# Side-chain swaps in a minibinder against a Fis family regulator

The starting design was a 93-residue minibinder, modelled against a bacterial Fis family transcriptional regulator.

Target sequence: MPSSKREQARTDRRLVSALTHACETAKAEMPGFCWLTHEVDYAAFPASLQVVWVFDTLADKNAALARGLVERMIGLTVEALDDAQVSLSNPSAHVHVDCEELCLRENAGDWQQRIKRKYARRG

Starting binder sequence: RYLALVEALSPRTERRIRRAAREGKLELEVNVKDDDDGDSRLVMSRPVGSAEALAAAVEAAVRRARRRGLDRVAFSLHFSDGHLRLILLLSAQ

Structure prediction before any mutation:
């Protein structure tokens, strides 16, 4: 567990680097995929880590789910976490699929609010 | 004129970036990975006042990186404390 601000920043940079590569892979493979983000509470790390894969529309998200792409997203997340030296006991519980359309509808477009309410501290 | 970054964004994501810029909540973070097995390092993290300024800053960072042989460009978006942060990763691979 990174216990200092310097160690937490280093861990966050590794996560950002690895997940940015995963994001580029998804952009090439997944219609309608926009970006991904992660949420961490370092007081409860690594169990607090959540990764959210974001599509543009609900239709794009549903098409991706219907094609079984969630398994691909979990696999890419696991590879990224391995590269970042982060170990999770059940990675699939930390991977979420969402879309901009639902965030607009349910949270007025506020992703920080949506991530905090839906995904944060699910450890 | 027009960057690949803007072309890769959906209209909804572009509107989000423009809104964040108007509200003073848009940031650019540039990270560089000089070798394949090293950690990335933070080169810059600063607010950006417009989508156009963001695109120009990304273009400048990419040009500078390419002069050092760092030809791979990746980016993602991150949300923290109500700020929208574009994360640019520049690497050789």
């Amino acid at each position: 567990m990174p216990s200092s601000k310097r160690e937490q920043a280093r861990t966050d940079r590794r996560l950002v680097s690895a997940l940015t590569h995963a994001c580029e892979t998804a952009k090439a493979e997944m219609p309608g995929f926009c970006w991904l983000t992660h949420e961490v509470d370092y007081a409860a790390f690594p169990a607090s880590l959540q990764v959210v894969w974001v599509f543009d529309t609900l239709a794009d998200k549903n098409a991706a789910l219907a094609r079984g792409l969630v398994e691909r997203m979990i696999g890419l997340t696991v590879e990224a976490l391995d590269d970042a030296q982060v170990s999770l006991s059940n990675p699939s519980a930390h991977v979420h699929v969402d879309c901009e359309e639902l965030c607009l509808r349910e949270n007025a477009g506020d992703w920080q609010q949506r991530i905090k309410r839906k995904y944060a501290r699910r450890g | 004129r027009y960057l690949a970054l803007v072309e890769a964004l959906s209209p909804r994501t572009e509107r989000r970036i423009r809104r964040a810029a108007r509200e003073g909540k848009l940031e650019l973070e540039v990270n560089v990975k000089d070798d394949d097995d090293g950690d990335s390092r933070l080169v810059m993290s600063r607010p950006v006042g417009s989508a156009e300024a963001l695109a120009a800053a990304v273009e400048a960072a990419v040009r500078r990186a390419r002069r050092r042989g760092l030809d791979r460009v990746a980016f993602s978006l991150h949300f923290s404390d109500g700020h929208l942060r574009l994360i640019l990763l520049l690497s050789a691979q």

The binder's third strand, including Arg72 through Phe79, lay between a target helix (Thr20, His21, Cys23, Glu24, Lys27) and a target strand (Trp35 through His38). Ile87 and Leu89 on the binder's fourth strand covered more of that helix. Further out, binder Arg12, Arg16 and Asp39 formed salt bridges with target Asp56, Glu100 and Arg14, respectively.

All structures and binding changes described here were computed, and none was checked by experiment. Each candidate was built on, and compared with, the best design so far, called the template. Swaps always refer to binder residues.

## Gly82→Asn

Gly82 sat in a binder loop, hydrogen bonding through its backbone to target Gln112. With asparagine there, computed binding was essentially unchanged, and the template stayed. The bond persisted, as suits a contact that needs no side chain.

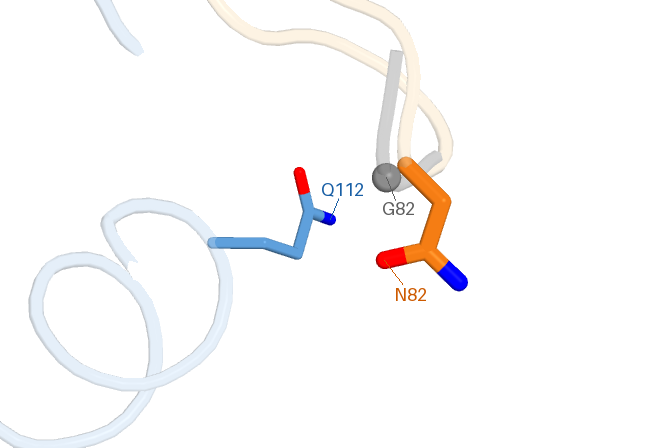
Gly82→Asn beside target Gln112, with the old residue gray, the new one orange and target residues blue. In every panel, a dashed line is a polar contact in that particular model; the discussion ignores those that don't recur across predictions.

## Ile87→Tyr

Ile87, on the fourth strand, rested against target Val16. The tyrosine candidate was predicted to bind about as well and was not kept. Its ring met the same valine, suggesting that either side chain could cover this nonpolar spot.

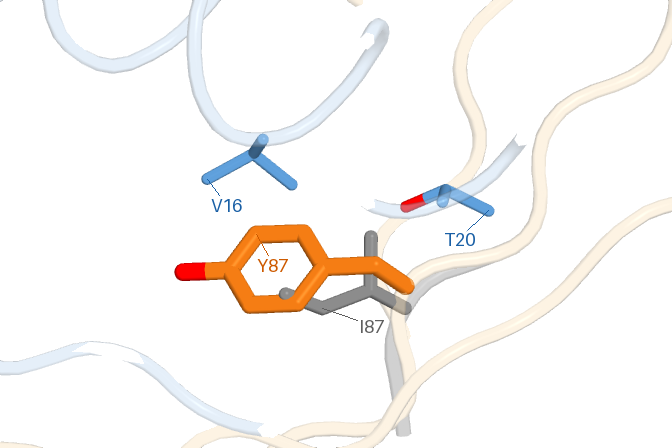
Ile87→Tyr with target Val16 and Thr20.

## Ser40→Pro

Loop residue Ser40 only grazed target Arg13 and Ser17. Computed binding went up with proline, and this candidate became the template. Pro40 nestled against target Arg13, Arg14 and Ser17, while binder Asp39 lost its packing on that Arg14. The proline ring probably supplied contact surface while stiffening the loop.

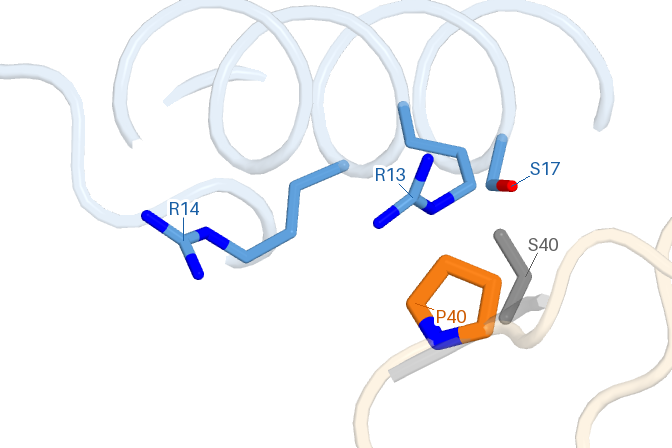
Ser40→Pro with target Arg13, Arg14 and Ser17.

## Asn31→Tyr

Asn31, on the first strand, hardly reached target Arg13. The tyrosine version was expected to be a stronger binder and was carried forward. Tyr31 lay against target Arg13 and Val16, so the larger side chain plausibly filled a gap. Nearby, binder Asp39 gained packing and a salt bridge with target Arg10, and the backbone of binder Pro40 hydrogen bonded to target Arg13.

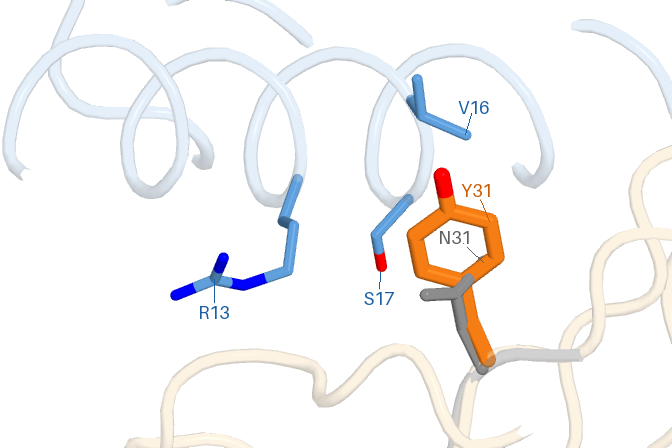
Asn31→Tyr with target Arg13, Val16 and Ser17.

## Ser76→Asn

Ser76, midway along the third strand, touched target Thr20 and Cys23 and hydrogen bonded to the threonine. Computed binding went down sharply with asparagine, so serine stayed. The candidate could not be placed reliably on the target, leaving its contacts unknown. One possible reason is that the site had too little room for an amide.

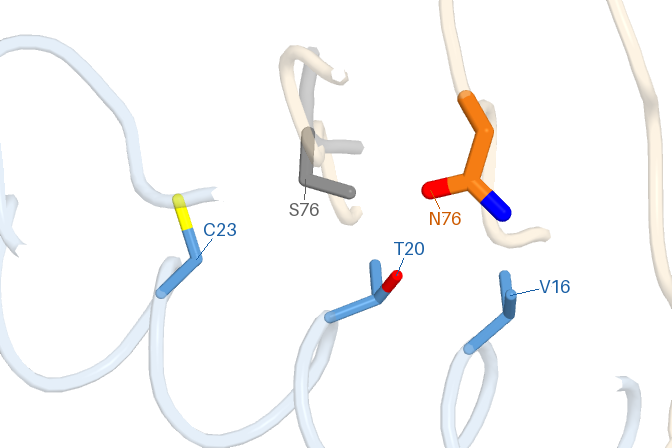
Ser76→Asn, overlaid on the template's pose, with target Val16, Thr20 and Cys23.

## Tyr31→Phe

This swap removed the hydroxyl from the ring touching target Arg13 and Val16. Predicted binding held level, and the template kept tyrosine. Phe31 touched both residues, although the neighbouring loop contacts that had arrived with Tyr31 disappeared. The ring therefore seemed to matter more than the hydroxyl or those extra contacts.

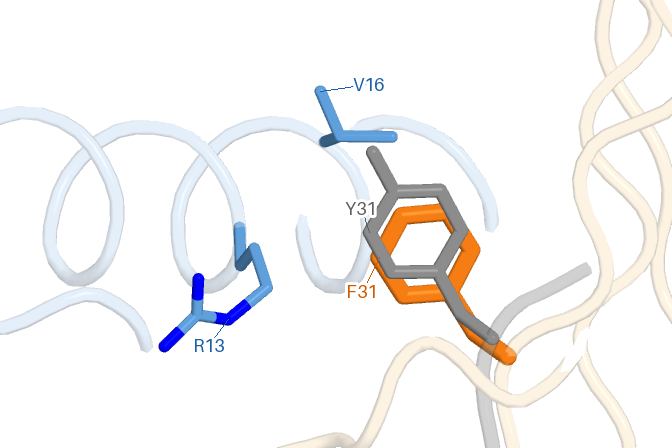
Tyr31→Phe with target Arg13 and Val16.

## Val6→Phe/Phe75→Trp

Val6, in the first helix, had no lasting target contact. Phe75, on the third strand, leaned on target Lys27 and made backbone hydrogen bonds to target Glu24 and Lys27. Computed binding went up, and both swaps entered the template.

Phe6 remained out of steady contact, and Trp75 kept its predecessor's partners. Binder Ala74 gained contact with target Thr20, binder Ser76 moved its hydrogen bond from that threonine to the backbone of target Leu36, and binder Phe79 lost a backbone bond to target Thr37. The larger ring may have reseated the strand, but neither swap could be credited alone.

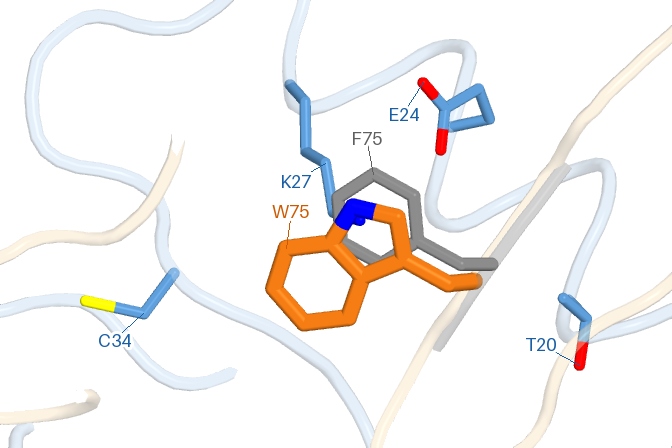
Phe75→Trp with target Thr20, Glu24, Lys27 and Cys34.

## Phe79→Tyr

Phe79, on the third strand, lay against target Trp35 and Trp111. Adding a hydroxyl made no appreciable difference to computed binding, and the swap was left behind. Tyr79 met both tryptophans, and binder Ser10 now touched target Asp56. Either ring apparently suited this aromatic patch.

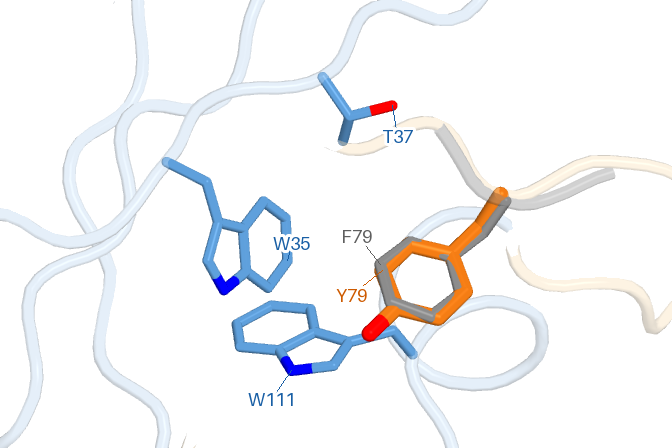
Phe79→Tyr with target Trp35, Thr37 and Trp111.

## Ala74→Val/Trp75→Phe

On the third strand, Ala74 touched target Thr20 and Glu24, while Trp75 engaged target Glu24 and Lys27. This candidate was expected to be a much weaker binder and was dropped.

Val74 lost the threonine contact, and Phe75 kept only its backbone bond to the lysine. Other contacts shifted, and a new salt bridge from binder Arg72 to target Glu24 did not compensate. Since earlier templates had accommodated Phe75, crowding by the branched valine was a reasonable suspect, though it was never tested alone.

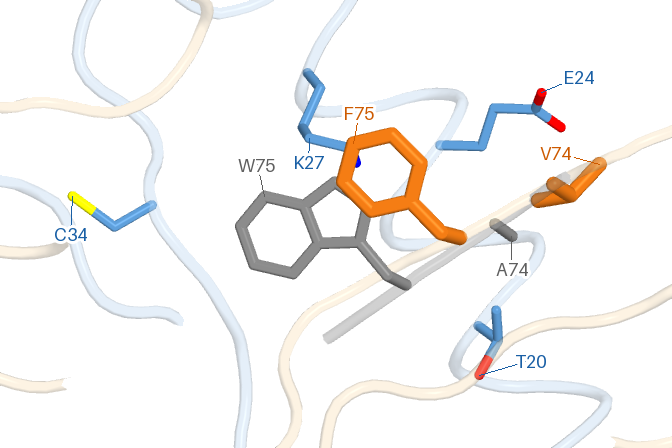
Ala74→Val/Trp75→Phe with target Thr20, Glu24, Lys27 and Cys34.

## Arg19→Gln

Arg19, in the second helix, made no persistent contact with the target. Computed binding stayed about where it was, and arginine remained. Glutamine found no steady partner either, which probably explained the indifference.

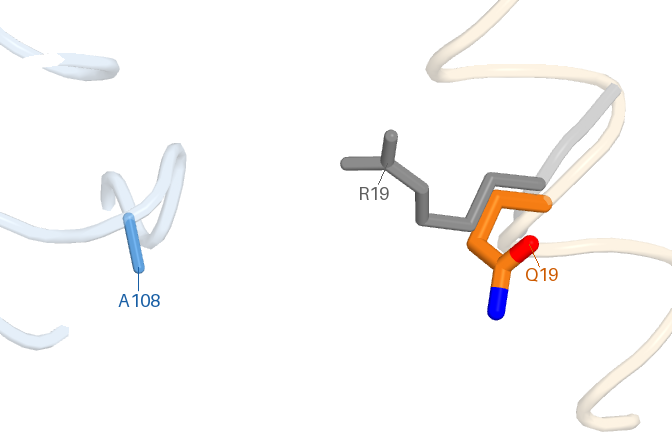
Arg19→Gln with target Ala108.

## Ser76→Tyr/Ser80→Tyr

Ser76 sat against target Thr20 and Cys23 and bonded to the backbone of target Leu36. Ser80, further along the strand, just brushed target Gln112. With two tyrosines, computed binding went down steeply, and neither was kept.

Tyr76 reached target Leu19, Thr20, Cys23, Leu36 and Thr37 and hydrogen bonded to target His38, whereas Tyr80 had no stable partner. The added contacts did not explain the loss. Crowding at position 76 would fit the asparagine result, although Tyr80 may have contributed.

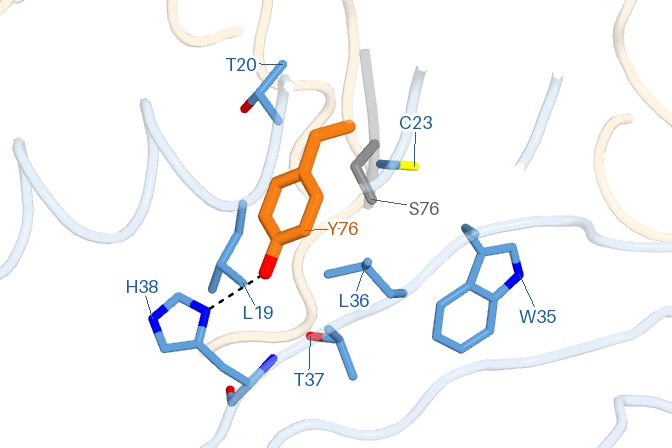
Ser76→Tyr among target residues including Leu19, Thr20, Cys23, Leu36 and His38.

## Pro40→Gln/Ser76→Trp

Pro40 rested on target Arg13, Arg14 and Ser17, and Ser76 lay between target Thr20, Cys23 and Leu36. Replacing both was predicted to give a far weaker binder, so the template stood.

Gln40 touched only target Ser17, while Trp76 spread across target Cys23, Lys27 and Phe33 through Leu36. Binder Ala74 and Arg72 lost packing on the target helix. Both the missing proline and the bulk at position 76 could have hurt, and their effects could not be separated.

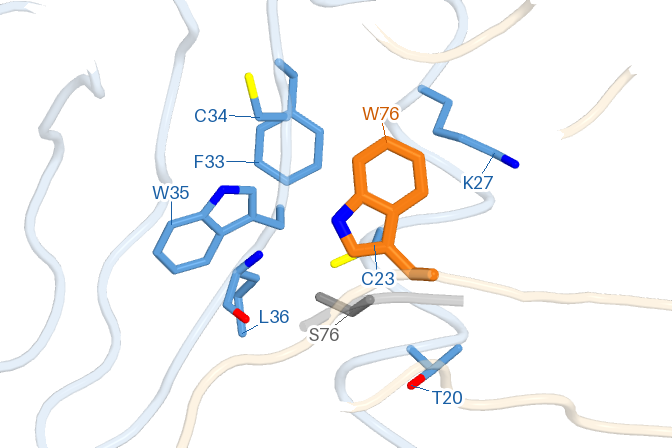
Ser76→Trp with target Thr20, Cys23, Lys27 and Phe33 through Leu36.

## Asp39→Gly

Loop residue Asp39 formed salt bridges with target Arg10 and Arg14. The glycine candidate was expected to bind comparably and was not adopted. Gly39 held no steady contact, so the bridges apparently added little, as is common when water competes for surface charges.

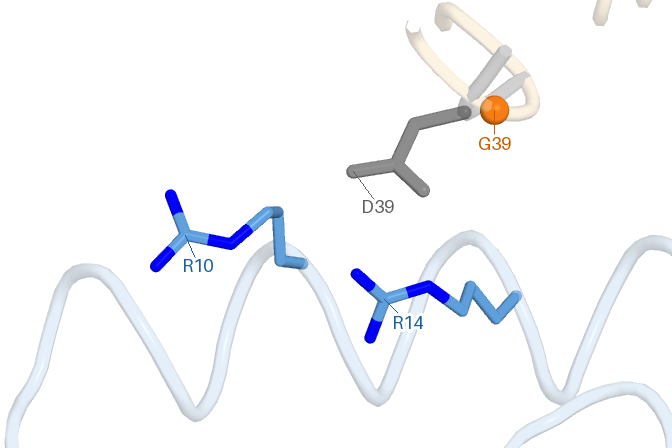
Asp39→Gly with target Arg10 and Arg14.

## His78→Leu

In the template, His78 on the third strand hydrogen bonded to the backbone of target His38. Computed binding went up markedly with leucine, making this the new template.

Leu78 packed against target His38 without that bond. Binder Thr13 and Trp75 both gained contact with target Trp35, and binder Ser76 returned its hydrogen bond to target Thr20. Leucine may have been easier to bury than polar histidine, letting the surrounding interface settle.

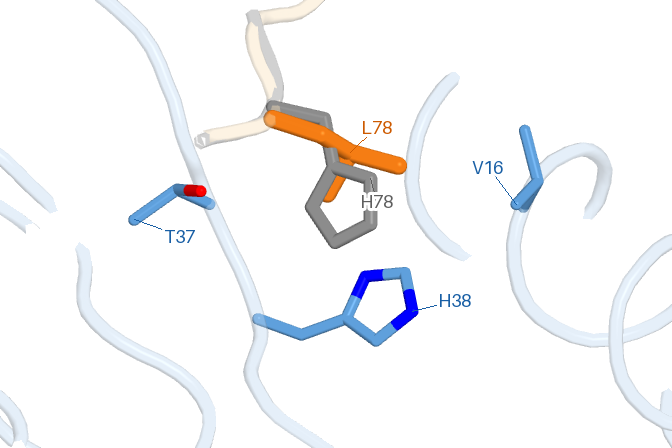
His78→Leu with target Val16, Thr37 and His38.

## Arg16→Leu

From the second helix, Arg16 made a salt bridge with target Glu100 and a hydrogen bond to the backbone of target Gly109. Leucine left predicted binding much the same, and arginine was retained. Leu16 leaned on target Trp111, while binder Thr13 and Arg19 hydrogen bonded to target Glu100 and Ala108, respectively. These gains may have offset the lost polar contacts.

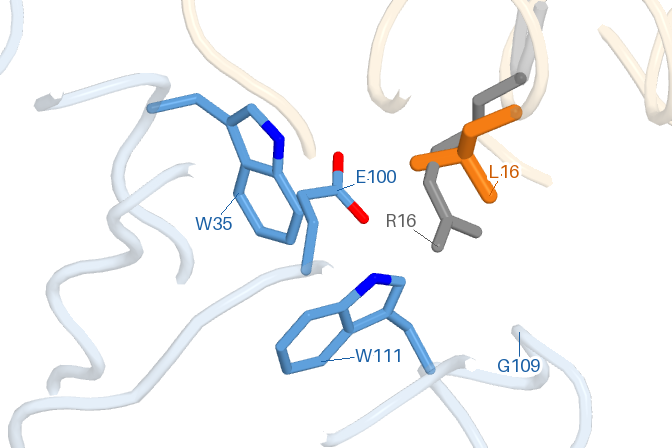
Arg16→Leu with target Trp35, Glu100, Gly109 and Trp111.

## Arg16→Pro/Ile87→Gly

Arg16 engaged target Glu100 and Gly109, and Ile87 covered target Val16 and Thr20. Computed binding went down substantially, and the pair was discarded.

Pro16 merely touched target Glu100, Gly87 had no lasting contact, and several third-strand contacts vanished. Proline tends to disrupt helices, while glycine removes nonpolar surface and loosens strands, so either or both could have been responsible.

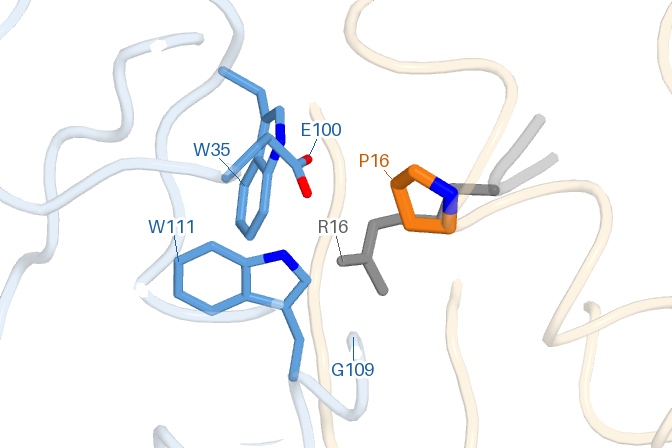
Arg16→Pro with target Trp35, Glu100, Gly109 and Trp111.

## The resulting design

The best design was the His78→Leu candidate, which carried Val6→Phe/Asn31→Tyr/Ser40→Pro/Phe75→Trp/His78→Leu. It was expected to be a much stronger binder than the start, and its interface was modelled with confidence.

Final binder sequence: RYLALFEALSPRTERRIRRAAREGKLELEVYVKDDDDGDPRLVMSRPVGSAEALAAAVEAAVRRARRRGLDRVAWSLLFSDGHLRLILLLSAQ

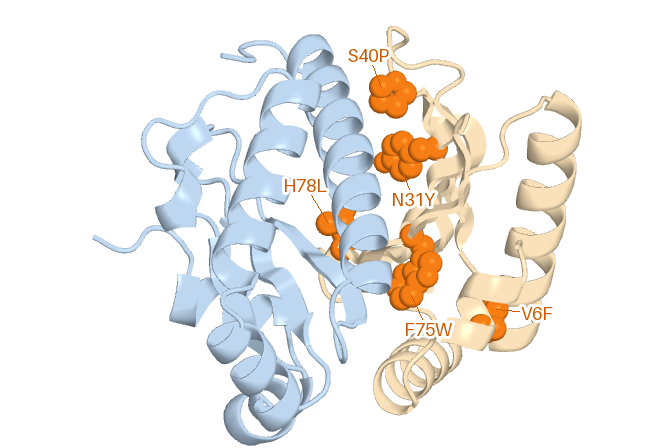
The whole complex, with the target pale blue, the binder pale orange and side chains that differ from the start as orange spheres.

## What this target wants from a binder

The predictions favored a binder strand fitted closely between the target helix around Thr20 and the target strand around Trp35. Along the binder strand, they favored small residues at 74 and 76, nonpolar leucine at 78, and phenylalanine or tyrosine at 79 against the target's tryptophans. Trp75 was favored in company with Phe6. Near target Arg13, an aromatic ring at binder position 31 and proline at 40 each raised computed binding.

The salt bridges from binder positions 16 and 39 could each be given up at little predicted cost, and position 87 accepted isoleucine or tyrosine. The clearest thing to avoid was enlarging Ser76, since every candidate that did so was predicted to bind far more weakly. Paired swaps also cautioned, less specifically, against valine at 74, proline in the helix at 16 and glycine at 87.